# Fitting a helical minibinder to a DUF385 protein

The site on this DUF385 domain-containing protein from Chloroflexota poses a problem of mixed chemistry. Its strands expose aliphatic and aromatic side chains, while the surrounding helices and loops carry many charges. A binder has to cover the greasy surface without leaving polar groups cut off from both water and a partner.

Target sequence: MSDNKAVIPPYVNAAMKFILRSPLHGMVSETITVITFTGRKSGKTYSTPVSYSQKGNQVIIFTDGRWSKNLIGGAPVRLRIRGKDYSGWADLVADDKELMANMLVEHLNVVRRDAQYYNVTFDEAGNPRMDEISRAVDHVVMIRVTLK

Starting binder, 63 residues: FSDETKEAVNEGFMEGIELMEKVVKEMRAAGSTKEQVEAAQDAFDIAFRAGQKALDEIGYWDD

Nothing was measured at the bench: all structures and effects on binding came from a model. Each candidate made one swap in the working design, the best binder up to that point.

## The binder's tail

The first candidate swapped Y to F at position 60, in the loop after the binder's two helices, where the tyrosine rested against target Y46. Relative to the working design, the swap did not appreciably alter the predicted association, and it was not kept. The binder shifted, but phenylalanine still met Y46, suggesting that the hydroxyl added little.

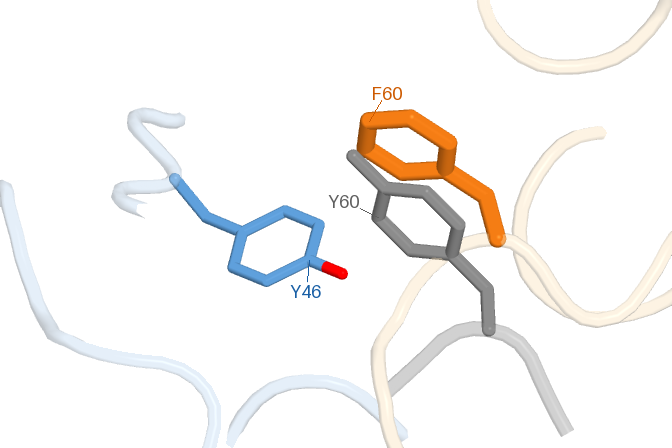
Y to F at position 60 beside target Y46, with the old side chain gray, the new one orange and the target's residues blue. Here and below, any dashes link polar atoms that lie close in one sampled model; only those that persist from model to model count as bonds in the text.

D to I at position 63 replaced an aspartate that touched target R66 and K69, formed a salt bridge with R66, and hydrogen-bonded through its backbone to target K41. Predicted affinity stayed about as it was, so aspartate remained. Isoleucine lost both polar links but still lay against R66 and K69. In the shifted pose, binder F13 reached target T48, perhaps compensating.

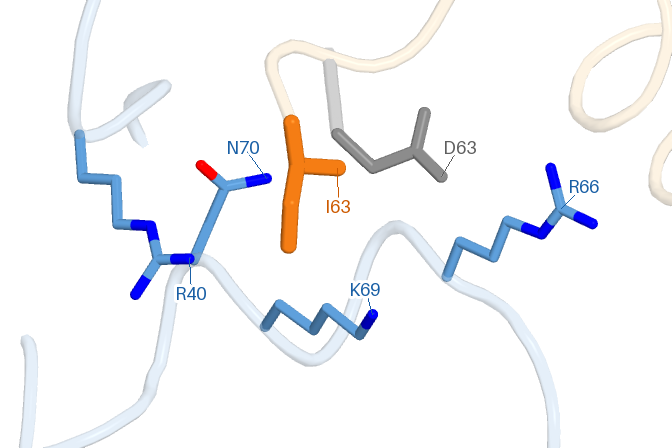
D to I at position 63, with target R40, R66, K69 and N70.

## Along the two helices

E to A at position 18 trimmed a first-helix glutamate that had no consistent target partner. In this binder, the swap made little difference to modelled binding and was set aside. Alanine found no partner either, which fit the result, although the pose moved and binder R28 lost its salt bridge to target E30.

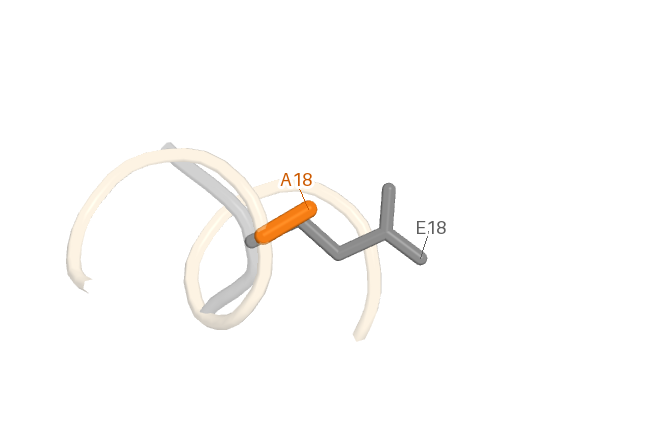
E to A at position 18, with the old binder overlaid on the new pose and no target residue near enough to draw.

In the second helix, D to N at position 42 neutralized a side chain that only grazed target R113, Q116 and Y117. This strengthened the predicted association and entered the working design. As the binder resettled, asparagine lay against R113 and hydrogen-bonded to Q116, while binder F13 gained contact with target T48. Unlike a carboxylate, an amide can donate hydrogen bonds, which may have suited this polar edge.

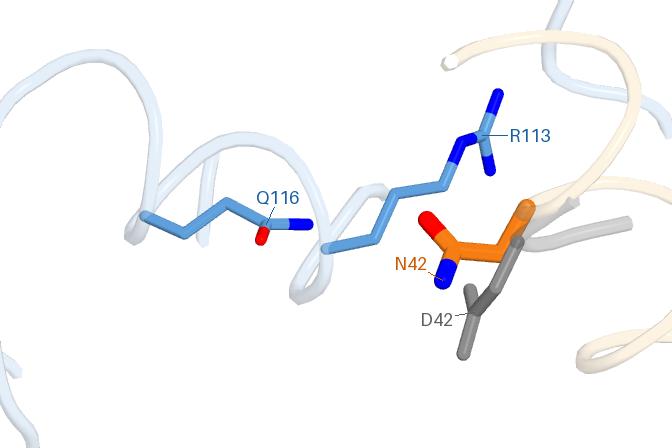
D to N at position 42 near target R113 and Q116, with the old binder overlaid on the new pose.

Next door, Q to I at position 41 replaced a glutamine that skimmed target S29, E30, I32 and R113. Predicted affinity improved greatly, and the swap was carried forward. Isoleucine pressed against E30 and R113, probably using the hydrocarbon stems of these charged residues. The accompanying shift may also have helped: binder E38 and D62 gained salt bridges to target R113 and R66, respectively, although D62 lost some backbone contacts.

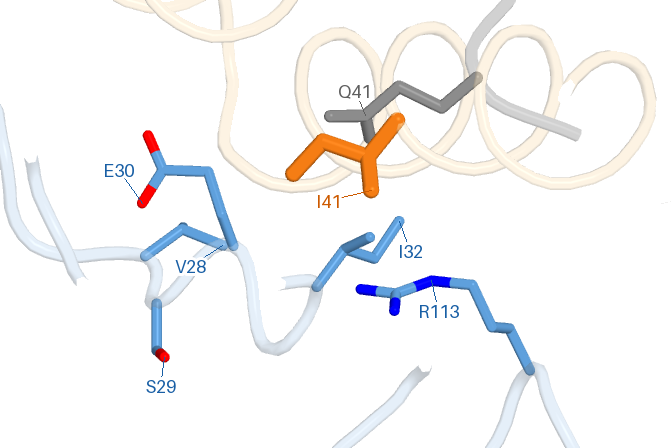
Q to I at position 41, with target V28, S29, E30, I32 and R113.

Farther along that helix, R to M at position 49 removed the charge from a residue leaning on target Y117. Computed binding was essentially unaltered, and arginine stayed. Methionine made the same contact, so a long, flexible chain seemed sufficient.

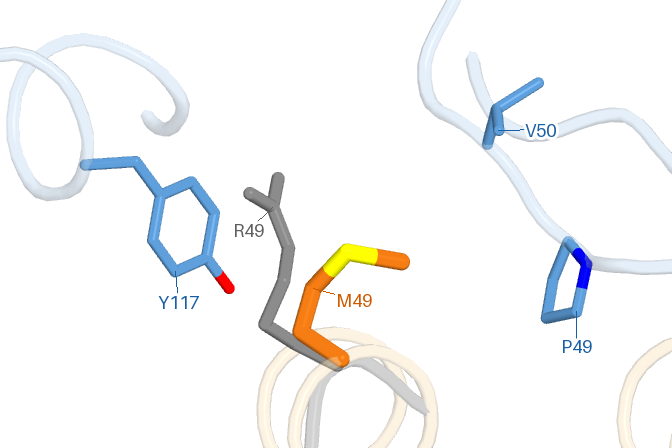
R to M at position 49 near target P49, V50 and Y117, with the old binder overlaid on the new pose.

I to Y at position 17 enlarged a first-helix residue seated on target strand residues I32 and V34. The predicted association was much like that of the working design, which kept isoleucine. Tyrosine additionally reached target T33 and R80 and hydrogen-bonded to the backbone of R80, R82 and G83. Losses elsewhere, including the bond from binder N42 to target Q116, may have cancelled these gains.

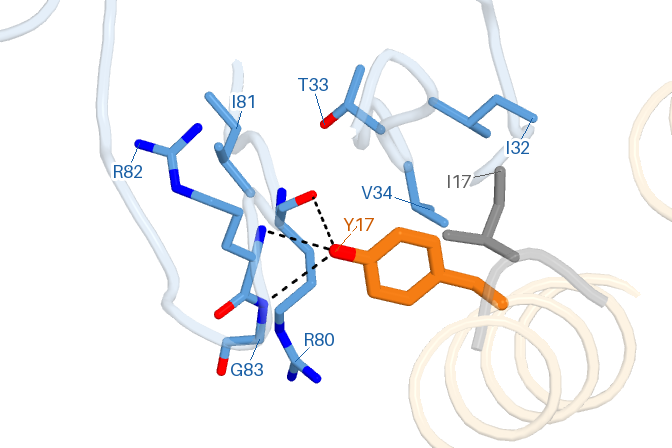
I to Y at position 17, with target I32 to V34 and R80 to G83.

K to E at position 34 reversed the charge of a second-helix residue with no lasting target contact. The swap boosted predicted binding and was adopted. Glutamate settled against target M27 and hydrogen-bonded to the backbone of target V28, while binder R28 lost its salt bridge to target E30. A carboxylate can accept a bond from a backbone NH, as lysine's amine cannot, and this plausibly anchored the helix to the target loop.

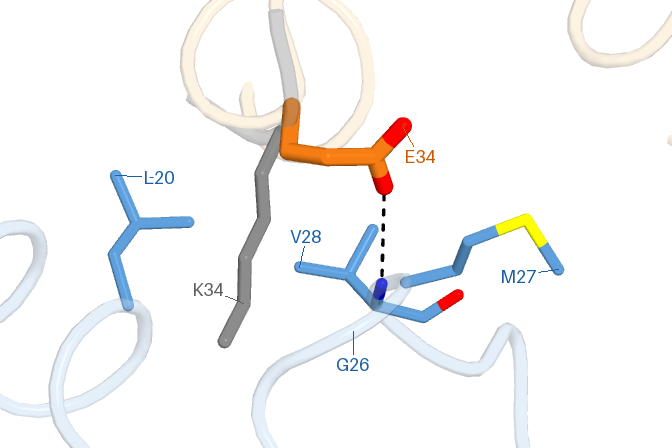
K to E at position 34 near target L20, G26, M27 and V28, with the old binder overlaid on the new pose.

## Around the target's arginines

Back in the tail, D to N at position 62 neutralized an aspartate paired with target R66. Expected affinity was left about the same, and the swap was dropped. Asparagine held no regular contact, and binder Q52 lost its hydrogen bond to target W67. The salt bridge was apparently worth little, as is common where water competes.

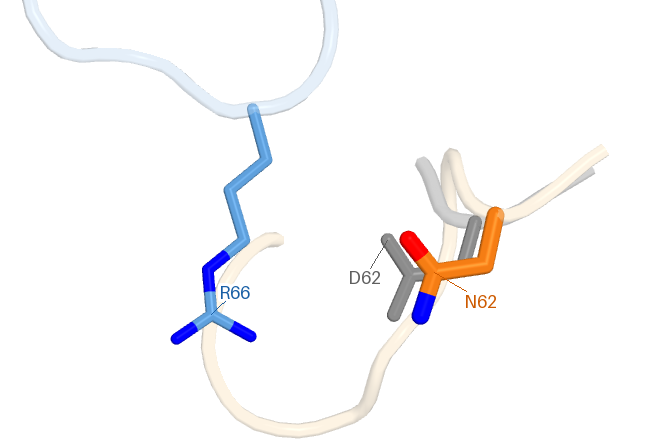
D to N at position 62, with target R66.

E to D at position 38 shortened a second-helix glutamate that touched target V28 and formed a salt bridge with target R113. This weakened the predicted association, so the working design kept glutamate. Aspartate preserved the bridge but no longer reached V28, and binder D45 lost contacts with target R113 and Y117. Despite some new contacts elsewhere, the same charge on a shorter arm seemed to fit less well.

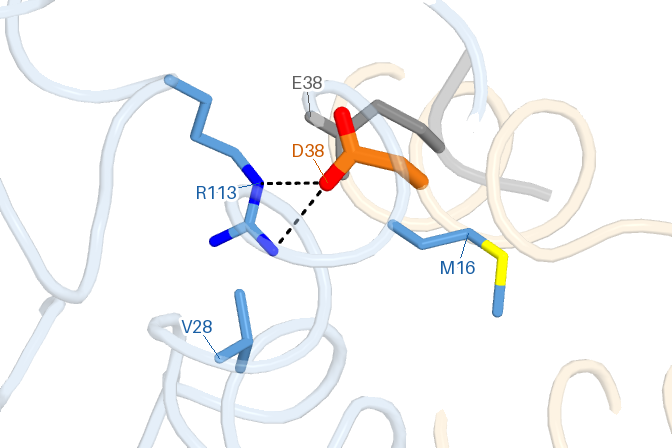
E to D at position 38, with target M16, V28 and R113.

## Across the target's strands

W to K at position 61 replaced a tail tryptophan nestled among target F37, Y46, T48, R66 and W67, its backbone hydrogen-bonded to target N70. Predicted affinity fell sharply, and tryptophan was retained. Lysine made no stable contact, and the binder moved. A flexible cation probably could not stand in for a broad ring in this largely aromatic patch, particularly beside an arginine.

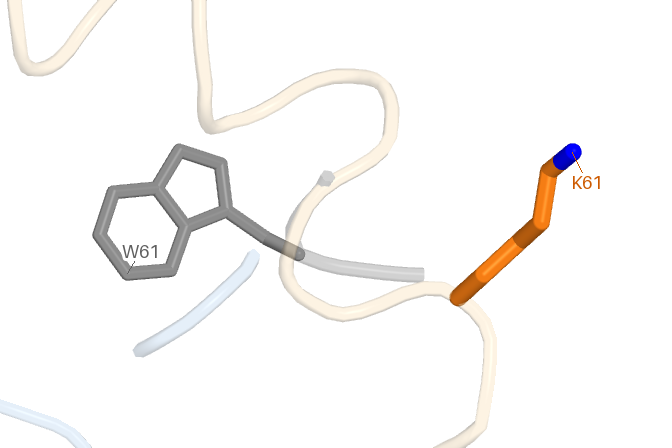
W to K at position 61, with the old binder overlaid on the new pose and no target residue near enough to draw.

Early in the first helix, K to V at position 6 replaced a lysine that lay along target K44 and Y46 and hydrogen-bonded to the latter. Modelled binding increased, and valine joined the working design. It touched only Y46, while the backbone of binder F1 bonded to K44 and binder D62 regained target G39 and R40. A compact, neutral side chain may have relieved crowding and charge repulsion near K44.

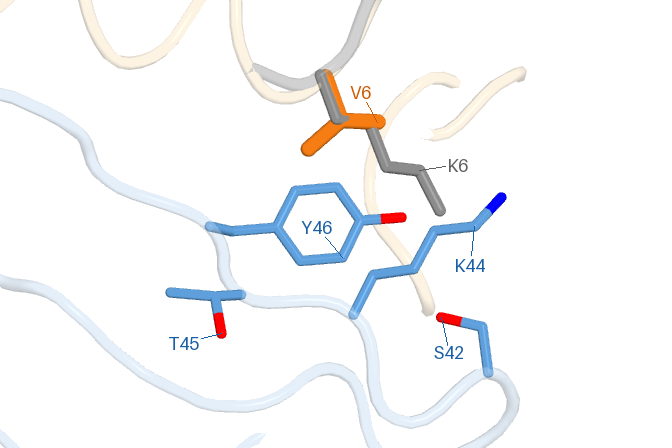
K to V at position 6, with target S42, K44, T45 and Y46.

V to W at position 6 then put a large ring where valine met target Y46. Relative to the working design, the predicted association was far weaker, so valine stayed. Tryptophan touched target K44, T45 and Y46 and bonded to the T45 backbone, while binder F1 lost its bond to K44. These contacts hardly explain so large a drop, though the bulk may have been awkward to accommodate.

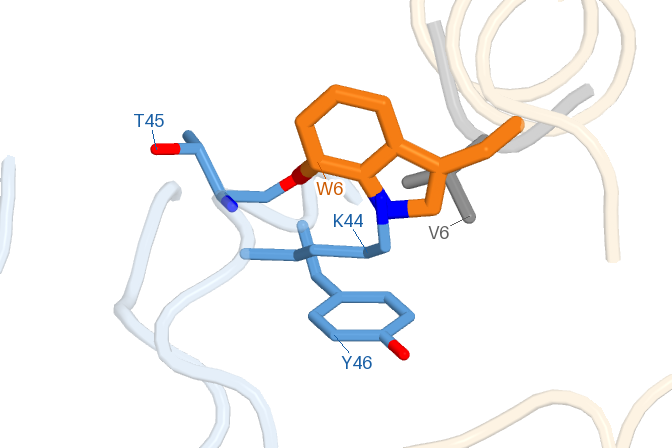
V to W at position 6, with target K44, T45 and Y46.

M to K at position 20 introduced a charge where a first-helix methionine covered target E30 and I32. The swap greatly weakened computed affinity and was discarded. Lysine merely brushed I32 and formed no salt bridge with E30, and contacts around binder D45 rearranged. The likely costs were lost hydrophobic packing and an unpaired charge beside a nonpolar surface.

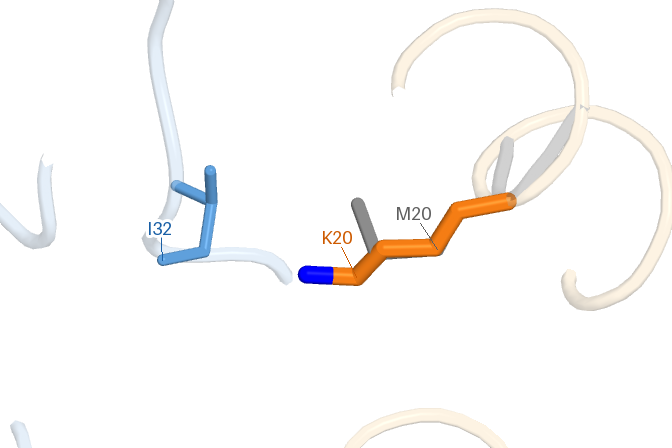
M to K at position 20 near target I32, with the old binder overlaid on the new pose.

W to F at position 61 shrank the ring lying among target F37, Y46, T48, R66 and W67. In this binder, predicted binding scarcely changed, and the swap was not taken up. Phenylalanine kept all those partners except R66, and its backbone bonded to target N70. A smaller aromatic ring appeared to be enough.

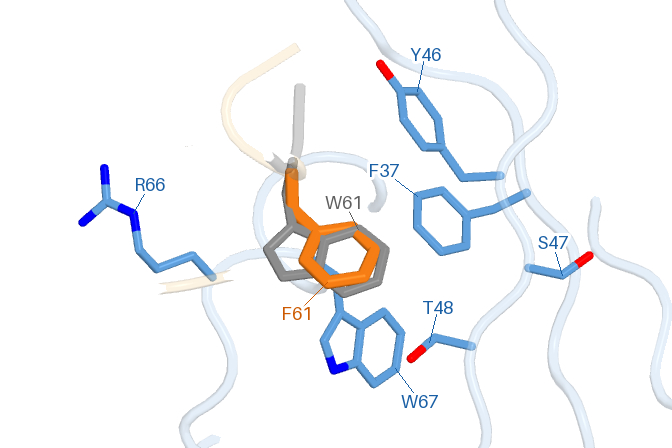
W to F at position 61, with target F37, Y46, S47, T48, R66 and W67.

W to E at position 61 presented an acid to the same neighbors of the tryptophan. This weakened the modelled association, and tryptophan again remained. Glutamate touched only target W67, and binder N42 and D45 lost hydrogen bonds. Losing the ring probably explains the decline, which may have been milder than with lysine because nearby target R66 is positive.

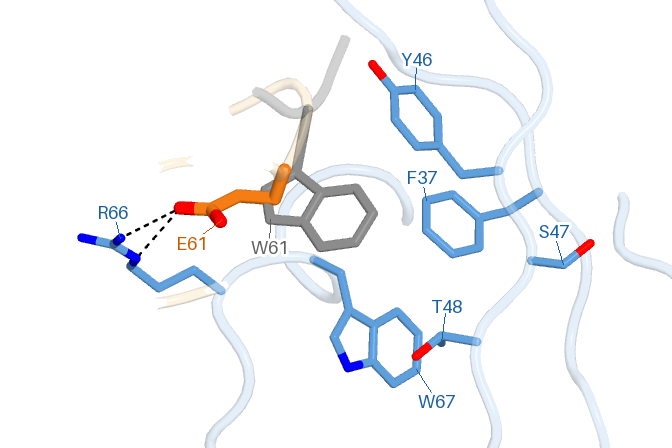
W to E at position 61, with target F37, Y46, S47, T48, R66 and W67.

## The interface as a whole

The best design of the series combined K to V at position 6, K to E at position 34, Q to I at position 41 and D to N at position 42. It was predicted to bind far better than the start, and its interface was modelled with confidence.

Final binder: FSDETVEAVNEGFMEGIELMEKVVKEMRAAGSTEEQVEAAINAFDIAFRAGQKALDEIGYWDD

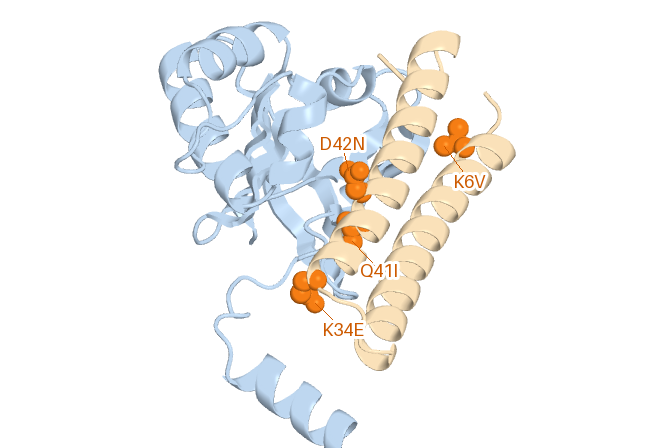
The final complex, with the target pale blue, the binder pale orange and side chains that differ from the start as orange spheres.

The predictions favor nonpolar anchors on the binder: W or F at position 61 for the target's aromatic patch, methionine at 20 over target I32, isoleucine at 41 against target E30 and R113, and a compact valine at 6 beside target Y46. Binder F13 and F48 also covered target P49, but were never varied.

Around these anchors, the predictions favor polar groups with suitable reach: glutamate at 34 for the backbone of target V28, glutamate at 38 to span target V28 and R113, and asparagine at 42 for target Q116. Binder positions 17, 18, 49, 60, 62 and 63 each tolerated the one alternative tried, without clear gain. The choices to avoid, by these predictions, are lysine or glutamate at 61, lysine at 20, a bulky tryptophan at 6 and the shorter acid at 38.